# Minibinder design against a Bdellovibrio KH domain-containing protein

Target, a KH domain-containing protein from an unclassified Bdellovibrio: MSDFGKLNVVKVRKNVSSESSFDRSNNTDVEVSPEVQQVIREETCQLLELLIRRMVPDENEVSVSYFKGERTTVYKVDCSKNNFSYILGKQGKTIDALRKVISTITIRNGFRSVIEIPYF

Starting minibinder, 75 residues: QQEEEEEEEEEEDKRLFEILKELMREAAQQGDEELIKNLLIILKSLAKSSGDEEMIEIVEELEEFLEELKKKKKQ

Modelled complex:
């Protein structure tokens, strides 16, 4: 945990895509090995947790875990009631933004993501 | 021990900031306006909570840049 390391979620060879972007095919599936996917899955969980903990007043009451499905990983956010509205944001815009960013990362690495927040 | 915890938090914030900047650069290069809008929402929430002046300045610059782009598209 204290060794946050260099997160690979940003470095998933996105710089290579700029050279092939003119192709626009997007049918060029980068086969990401299960081992790399697992690293990305774990780092994305850490990223999501850190993002949310920086958005809320009581960061120690926020945790994120995940459940790996077949092609979908469910990131489960656990938080106290006091933090809930900060995670949602006005009209749910903050959680929707988080979903978009996390989905972008995971789709690039070959799996889908769903973010579940507590039901109050 | 407490100084070590504070240094680790600053390092984590720097890494988070760098990750968000890299994602924003990629979104701008790809012209992914939806991703840019969502990244700005996240950055605004972070800036409001932390009071990080560097992050606030970046958010303001990005908002002005996007508004200029939208005005040019309408014009």
């Amino acid at each position: 945990m204290s060794d946050f390391g260099k997160l690979n979620v940003v470095k998933v060879r996105k710089n290579v895509s700029s050279e092939s972007s003119f192709d626009r095919s997007n049918n060029t599936d980068v086969e990401v090995s299960p081992e790399v996917q697992q690293v990305i899955r774990e780092e994305t969980c850490q990223l999501l947790e850190l993002l949310i903990r920086r958005m809320v007043p009581d960061e120690n009451e926020v945790s994120v875990s995940y459940f790996k499905g077949e092609r979908t990983t469910v990131y489960k956010v656990d938080c106290s009631k006091n933090n809930f509205s900060y995670i949602l944001g006005k009209q749910g815009k903050t959680i929707d933004a988080l979903r978009k960013v996390i989905s972008t990362i995971t789709i690039r690495n070959g799996f889908r993501s769903v973010i579940e927040i507590p039901y109050f | 021990q407490q100084e070590e915890e504070e240094e680790e938090e600053e390092e984590e914030d720097k890494r988070l900031f760098e990750i968000l900047k890299e994602l924003m650069r990629e979104a701008a290069q790809q012209g992914d306006e939806e991703l840019i809008k969502n990244l700005l929402i996240i950055l605004k929430s972070l800036a409001k909570s932390s009071g990080d002046e560097e992050m606030i300045e970046i958010v303001e610059e990005l908002e002005e840049f996007l508004e200029e782009l939208k005005k040019k598209k309408k014009q």

The site is a mostly helical surface where hydrophobic target residues (L50, L51, M55, A97, L98, V101) are bordered by the positive charges of R54, K100 and R108. The starting binder covers it with two helices. Helix 1 lays leucines against target L50 and L51 and forms salt bridges with R54 and R108, while helix 2 runs across target M55 and the stretch from A97 to T104.

All structures and effects on binding here are computed predictions, presumably sensible but never measured. Each step makes one or more swaps in the parent, the best design so far, and the swaps carry forward only if the variant scores above it.

## 1. I19Y

Binder I19, in helix 1, rests against target L7 and V10. With tyrosine there, the design scores level with the parent. The ring lies on target L47 instead, and the salt bridge from binder E26 to target R108 disappears, so gains and losses may cancel.

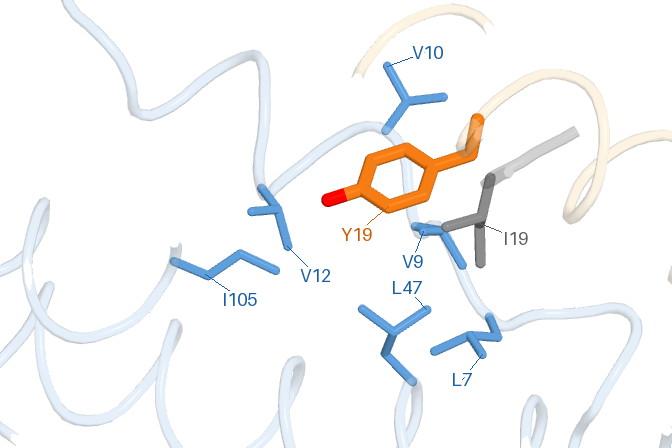
I19Y near target L7, V10 and L47, with the old side chain in gray, the new one in orange and target residues in blue. Only one of the repeated predictions is pictured each time, with dashes for its possible hydrogen bonds; the text goes by what most predictions agree on, which may be fewer bonds.

## 2. L20E

The next helix 1 residue, L20, contacts target L51. The glutamate variant scores below the parent and cannot be placed reliably on the target. A likely cause is the cost of burying a charge against a leucine.

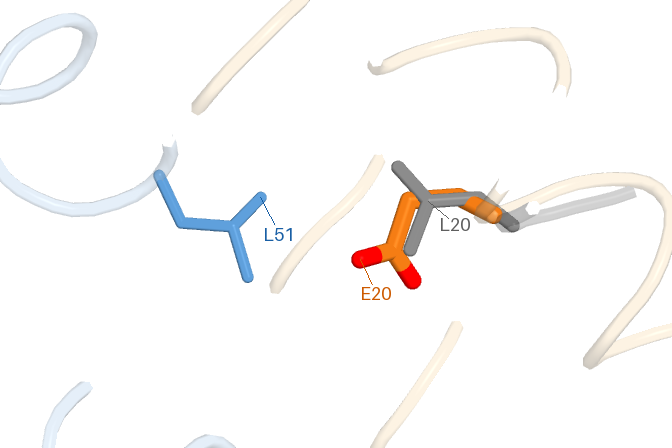
L20E beside target L51.

## 3. D32N

D32 sits in the binder's loop and has no lasting contact with the target. The calculation disfavors asparagine, and the binding geometry becomes uncertain. The parent's contacts do not explain this, though the negative charge may help at a distance, with target K100 nearby.

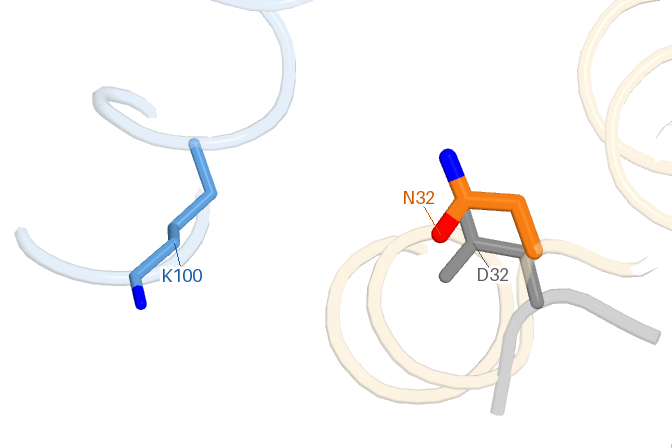
D32N with target K100.

## 4. E9V/E26K/L39Q

In helix 1, E9 lies near the like-charged target E59 and E26 pairs with target R108; in helix 2, L39 touches target V101. Together the swaps score far below the parent, leaving no dependable model of the complex. Lysine could repel R108, and glutamine puts a polar group on a hydrophobic surface, but the individual effects cannot be separated.

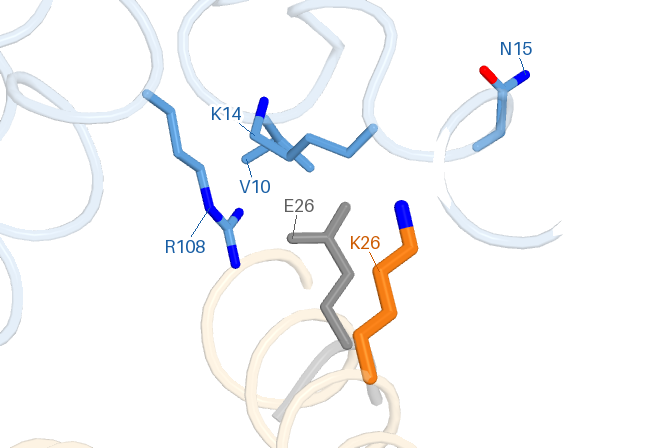
E26K near target K14 and R108, with the variant laid onto the parent's pose.

## 5. E8Q

Binder E8, early in helix 1, makes no consistent contact with the target. Removing its charge leaves the result essentially unchanged. Glutamine also stays off the interface, which probably explains the indifference.

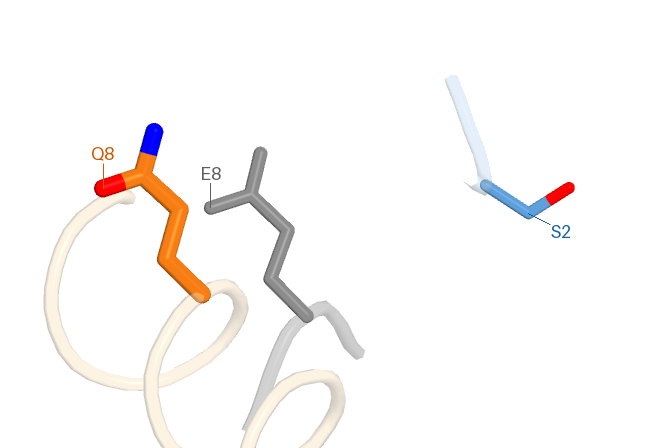
E8Q with target S2.

## 6. S49R

S49, in helix 2, touches target M55 and hydrogen-bonds to its backbone. Arginine is favored by the calculation, and this variant becomes the parent. R49 gives up the hydrogen bond but lies against target M55, P57 and Y86, and elsewhere binder Q30 gains a hydrogen bond to target R108. The long side chain probably helps by covering surface that serine cannot reach.

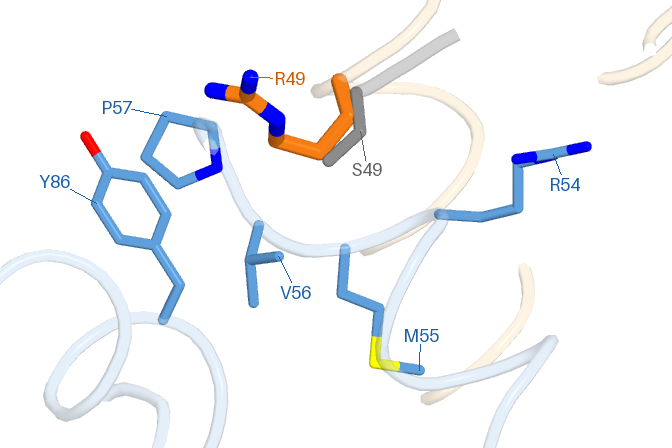
S49R among target M55, P57 and Y86.

## 7. L23V

In the parent, L23 of helix 1 meets target I105. Valine scores far below leucine, and no clear binding mode emerges. Although still hydrophobic, it is shorter and branches next to the backbone, so it may both fall short of I105 and weaken the helix.

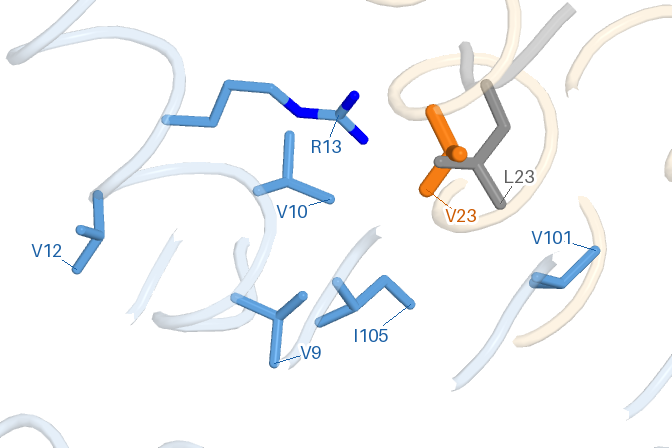
L23V near target V101 and I105.

## 8. Q30W

Binder Q30, late in helix 1, hydrogen-bonds to target R108. The swap to tryptophan is disfavored. The ring only grazes target K14 and R108, which suggests that this polar edge offers a bulky aromatic group little to settle into.

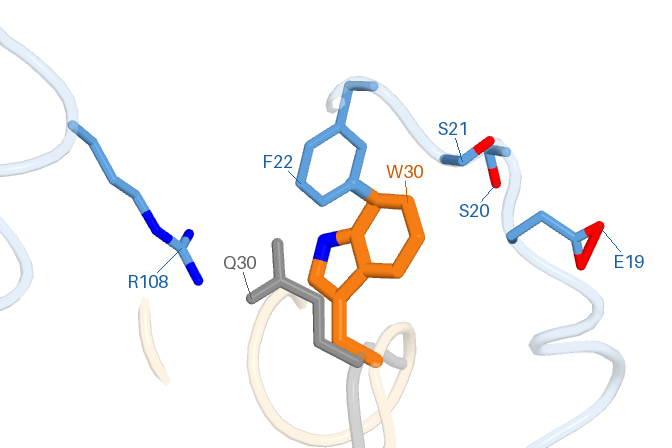
Q30W near target F22 and R108, with the old binder laid onto the new pose.

## 9. N38A

N38, in helix 2, sits against target A97 and K100. Alanine scores above the parent and is carried forward with S49R. It keeps both neighbors, while target K100 gains a salt bridge with binder D32 and a contact with binder L35. Binder I19, Q30 and E34 lose their respective contacts with target L47, R108 and K100. A small, helix-friendly side chain plausibly lets helix 2 seat more comfortably.

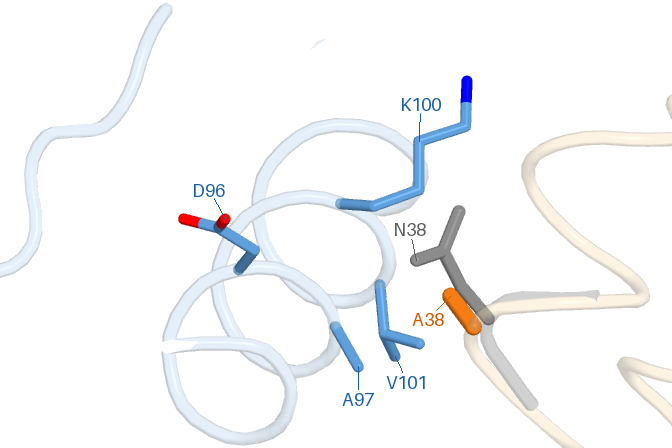
N38A facing target A97 and K100.

## 10. Q30E

Binder Q30 now lacks a steady partner on the target. Glutamate is neither favored nor disfavored. It does form a salt bridge with target R108, but an ion pair at the rim may only just repay the cost of shedding water.

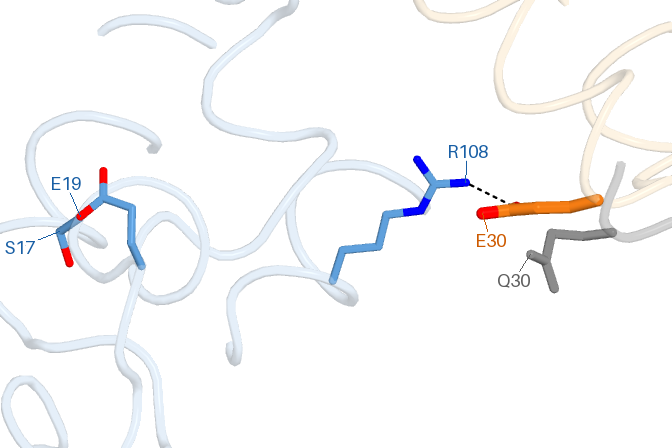
Q30E with target S17, E19 and R108.

## 11. L35G

L35, in helix 2, contacts target K100, V101 and T104. The glycine variant scores about the same as the parent, although it only brushes K100. The contacts do not explain why losing so much side chain costs so little.

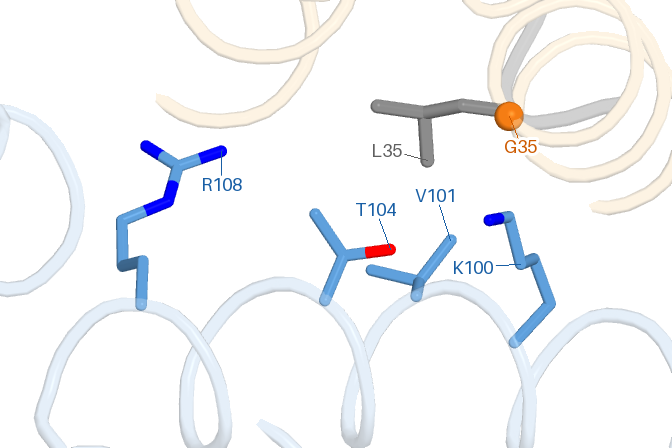
L35G opposite target K100, V101 and T104.

## 12. L20F

Binder L20 still leans on target L51. Phenylalanine scores below the parent. The ring keeps that contact, but binder D13 no longer nestles against target R54. Since glutamate is also disfavored here, the position seems to need both hydrophobic character and roughly leucine's size.

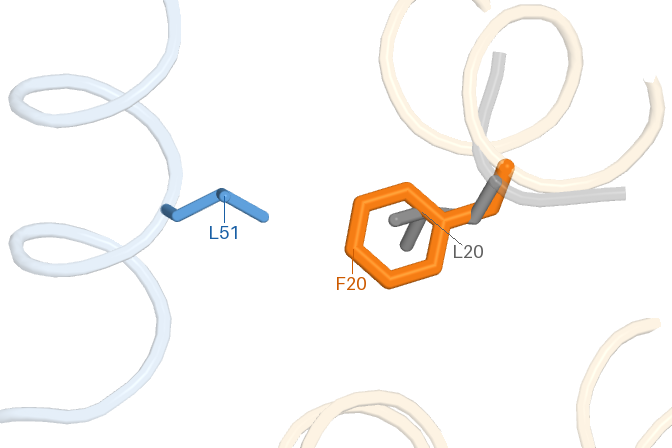
L20F beside target L51.

## 13. A38I

Binder A38 faces target A97 and K100. The calculation strongly disfavors isoleucine and gives no trustworthy placement of the binder. With alanine also preferred to asparagine, the simplest reading is that space is tight and a branched side chain pushes the helices apart.

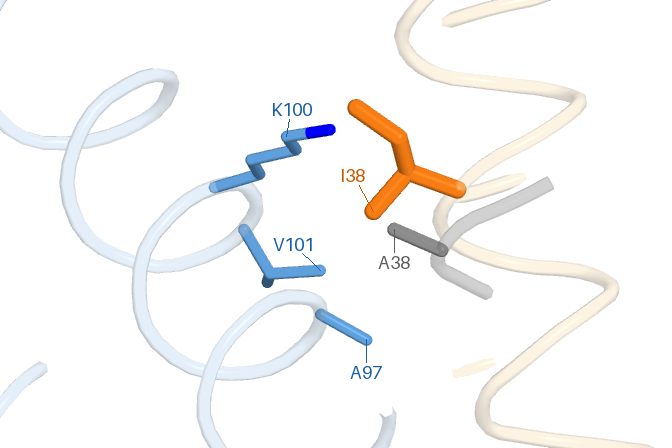
A38I with target A97, K100 and V101.

## 14. R15W/I42L/L46A

R15 in helix 1 touches target F4. In helix 2, I42 sits among target M55, A97, L98 and V101, and L46 lies on target R54. The combination roughly ties with the parent and is not kept.

W15 spreads over target D3, K6, Q46, L47 and L50 and hydrogen-bonds to the K6 backbone. L42 adds target L51 to the old neighbors, A46 still reaches R54, and binder I19 picks up target V9 and L47. More contacts bring no advantage here, perhaps because the helix 2 swaps offset a gain in helix 1.

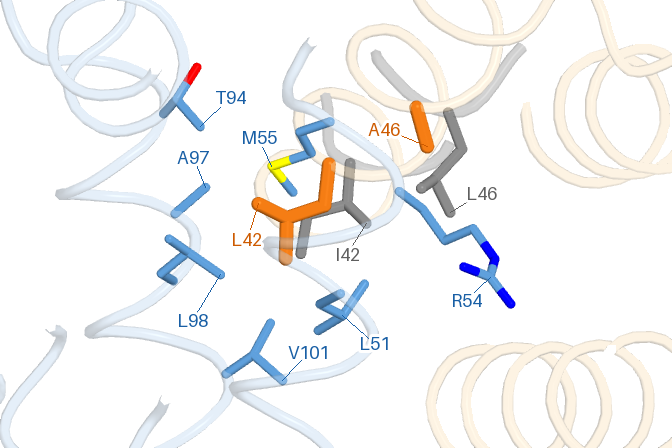
I42L and L46A among target L51, R54, M55, L98 and V101.

## 15. E11R/R15W/I19K

All three positions are in helix 1: E11 has no regular target contact, R15 touches target F4, and I19 touches target F4 and L7. This variant scores above the parent and replaces it.

W15 lies across target Q46, L47 and L50, and K19 forms a salt bridge with target E43. R11 stays off the interface, and binder D13 loses its close packing with target R54 while keeping the salt bridge. The gain may come from trading contacts near the target's N-terminus for an aromatic contact and a charge pair on a target helix, but no swap can be credited alone.

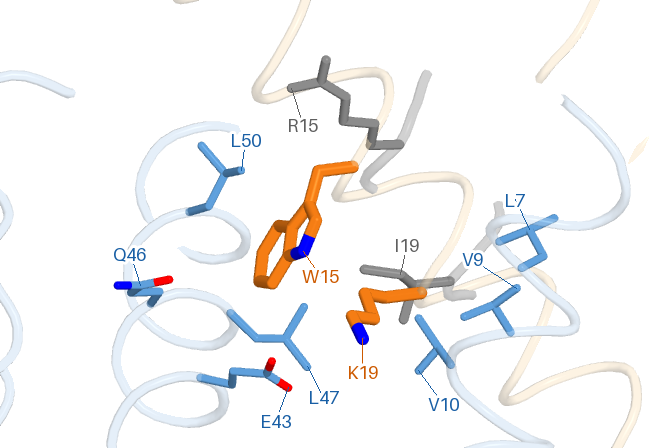
R15W and I19K with target E43, Q46, L47 and L50.

## 16. E5P/L16I/E26Q

Again in helix 1, E5 has no stable partner, L16 covers target L50 and L51, and E26 lies along target R108 in a salt bridge. The calculation finds little to choose between variant and parent.

P5 remains off the interface, I16 touches only L50, and Q26 holds R108 by a hydrogen bond. Binder L20 and R49 lose target L51 and P57 respectively, while binder E9 is no longer near target E59. Relief of that repulsion might balance the lost packing.

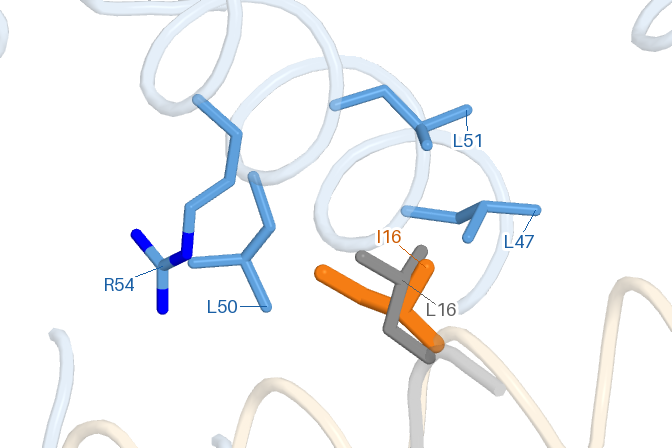
L16I near target L50 and L51, with the old binder laid onto the new pose.

## 17. D32Y/L35F/I41A

Binder loop residue D32 pairs with target K100. In helix 2, L35 contacts target K100, V101 and T104, and I41 contacts target K93 and A97. The result falls far below the parent.

Y32 rests on T104 without the salt bridge, F35 meets target V101, T104 and I105, and A41 hardly reaches A97. Target M55 gains binder L46 and loses binder S45. Losing the charge at position 32 is a plausible contributor, given D32N, although added bulk at 35 and lost packing at 41 may matter too.

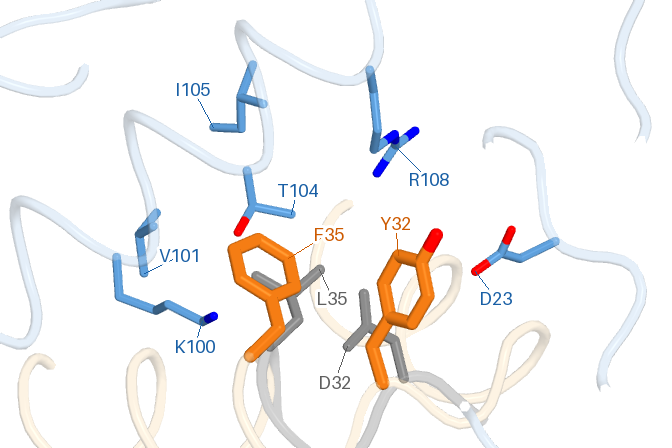
L35F and D32Y near target K100, V101, T104 and I105, with the old binder laid onto the new pose.

## 18. D13N

D13, in helix 1, forms a salt bridge with target R54. Asparagine scores on a par with the parent. It hydrogen-bonds to R54, and binder R49 adds a contact with target V56. A neutral partner may suffice because binder E12 also pairs with R54.

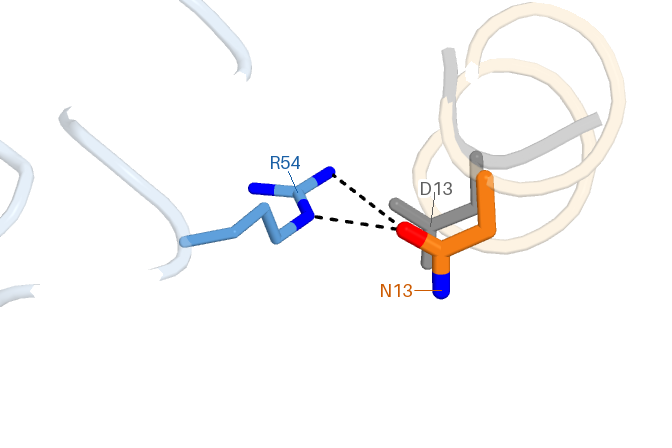
D13N beside target R54.

## The final design and what the target wants

The best design is the one from step 15, carrying E11R/R15W/I19K/N38A/S49R. It scores far above the starting binder, and its interface is predicted with confidence.

Final sequence: QQEEEEEEEEREDKWLFEKLKELMREAAQQGDEELIKALLIILKSLAKRSGDEEMIEIVEELEEFLEELKKKKKQ

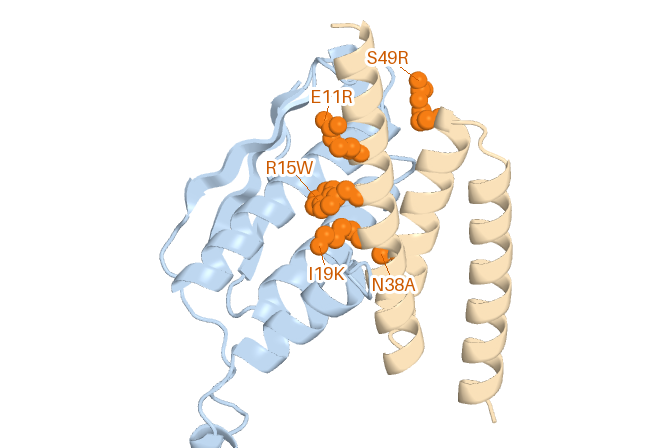
The whole final complex, with the target in pale blue, the binder in pale orange and side chains that differ from the start as orange spheres.

The predictions favor a closely fitted hydrophobic center. Binder L16 and L20 cover the target's L50/L51 patch, L23 meets target I105, and L39 and I42 sit by target V101, with I42 also reaching M55, A97 and L98. Leucine is preferred to the alternatives tried at 20 and 23, and position 38 does best with a small alanine opposite target A97. Position 35 tolerates glycine despite its contacts.

Around that center, the predictions favor a long arginine at 49 over target M55 and P57, and an aspartate at 32 near target K100. Binder W15 on target L47 and L50, and K19 opposite target E43, are favored as part of a combined swap. Acidic binder residues 12, 13 and 26 meet target R54 and R108, though neutral hydrogen-bonding groups appear acceptable at 13 and, in combination, at 26.

The changes to avoid, by these predictions, are a negative charge or an aromatic ring at 20, valine at 23, tryptophan at 30, loss of the acid at 32 and bulk at 38. Lysine at 26 and glutamine at 39 are also suspect, although they are seen only together.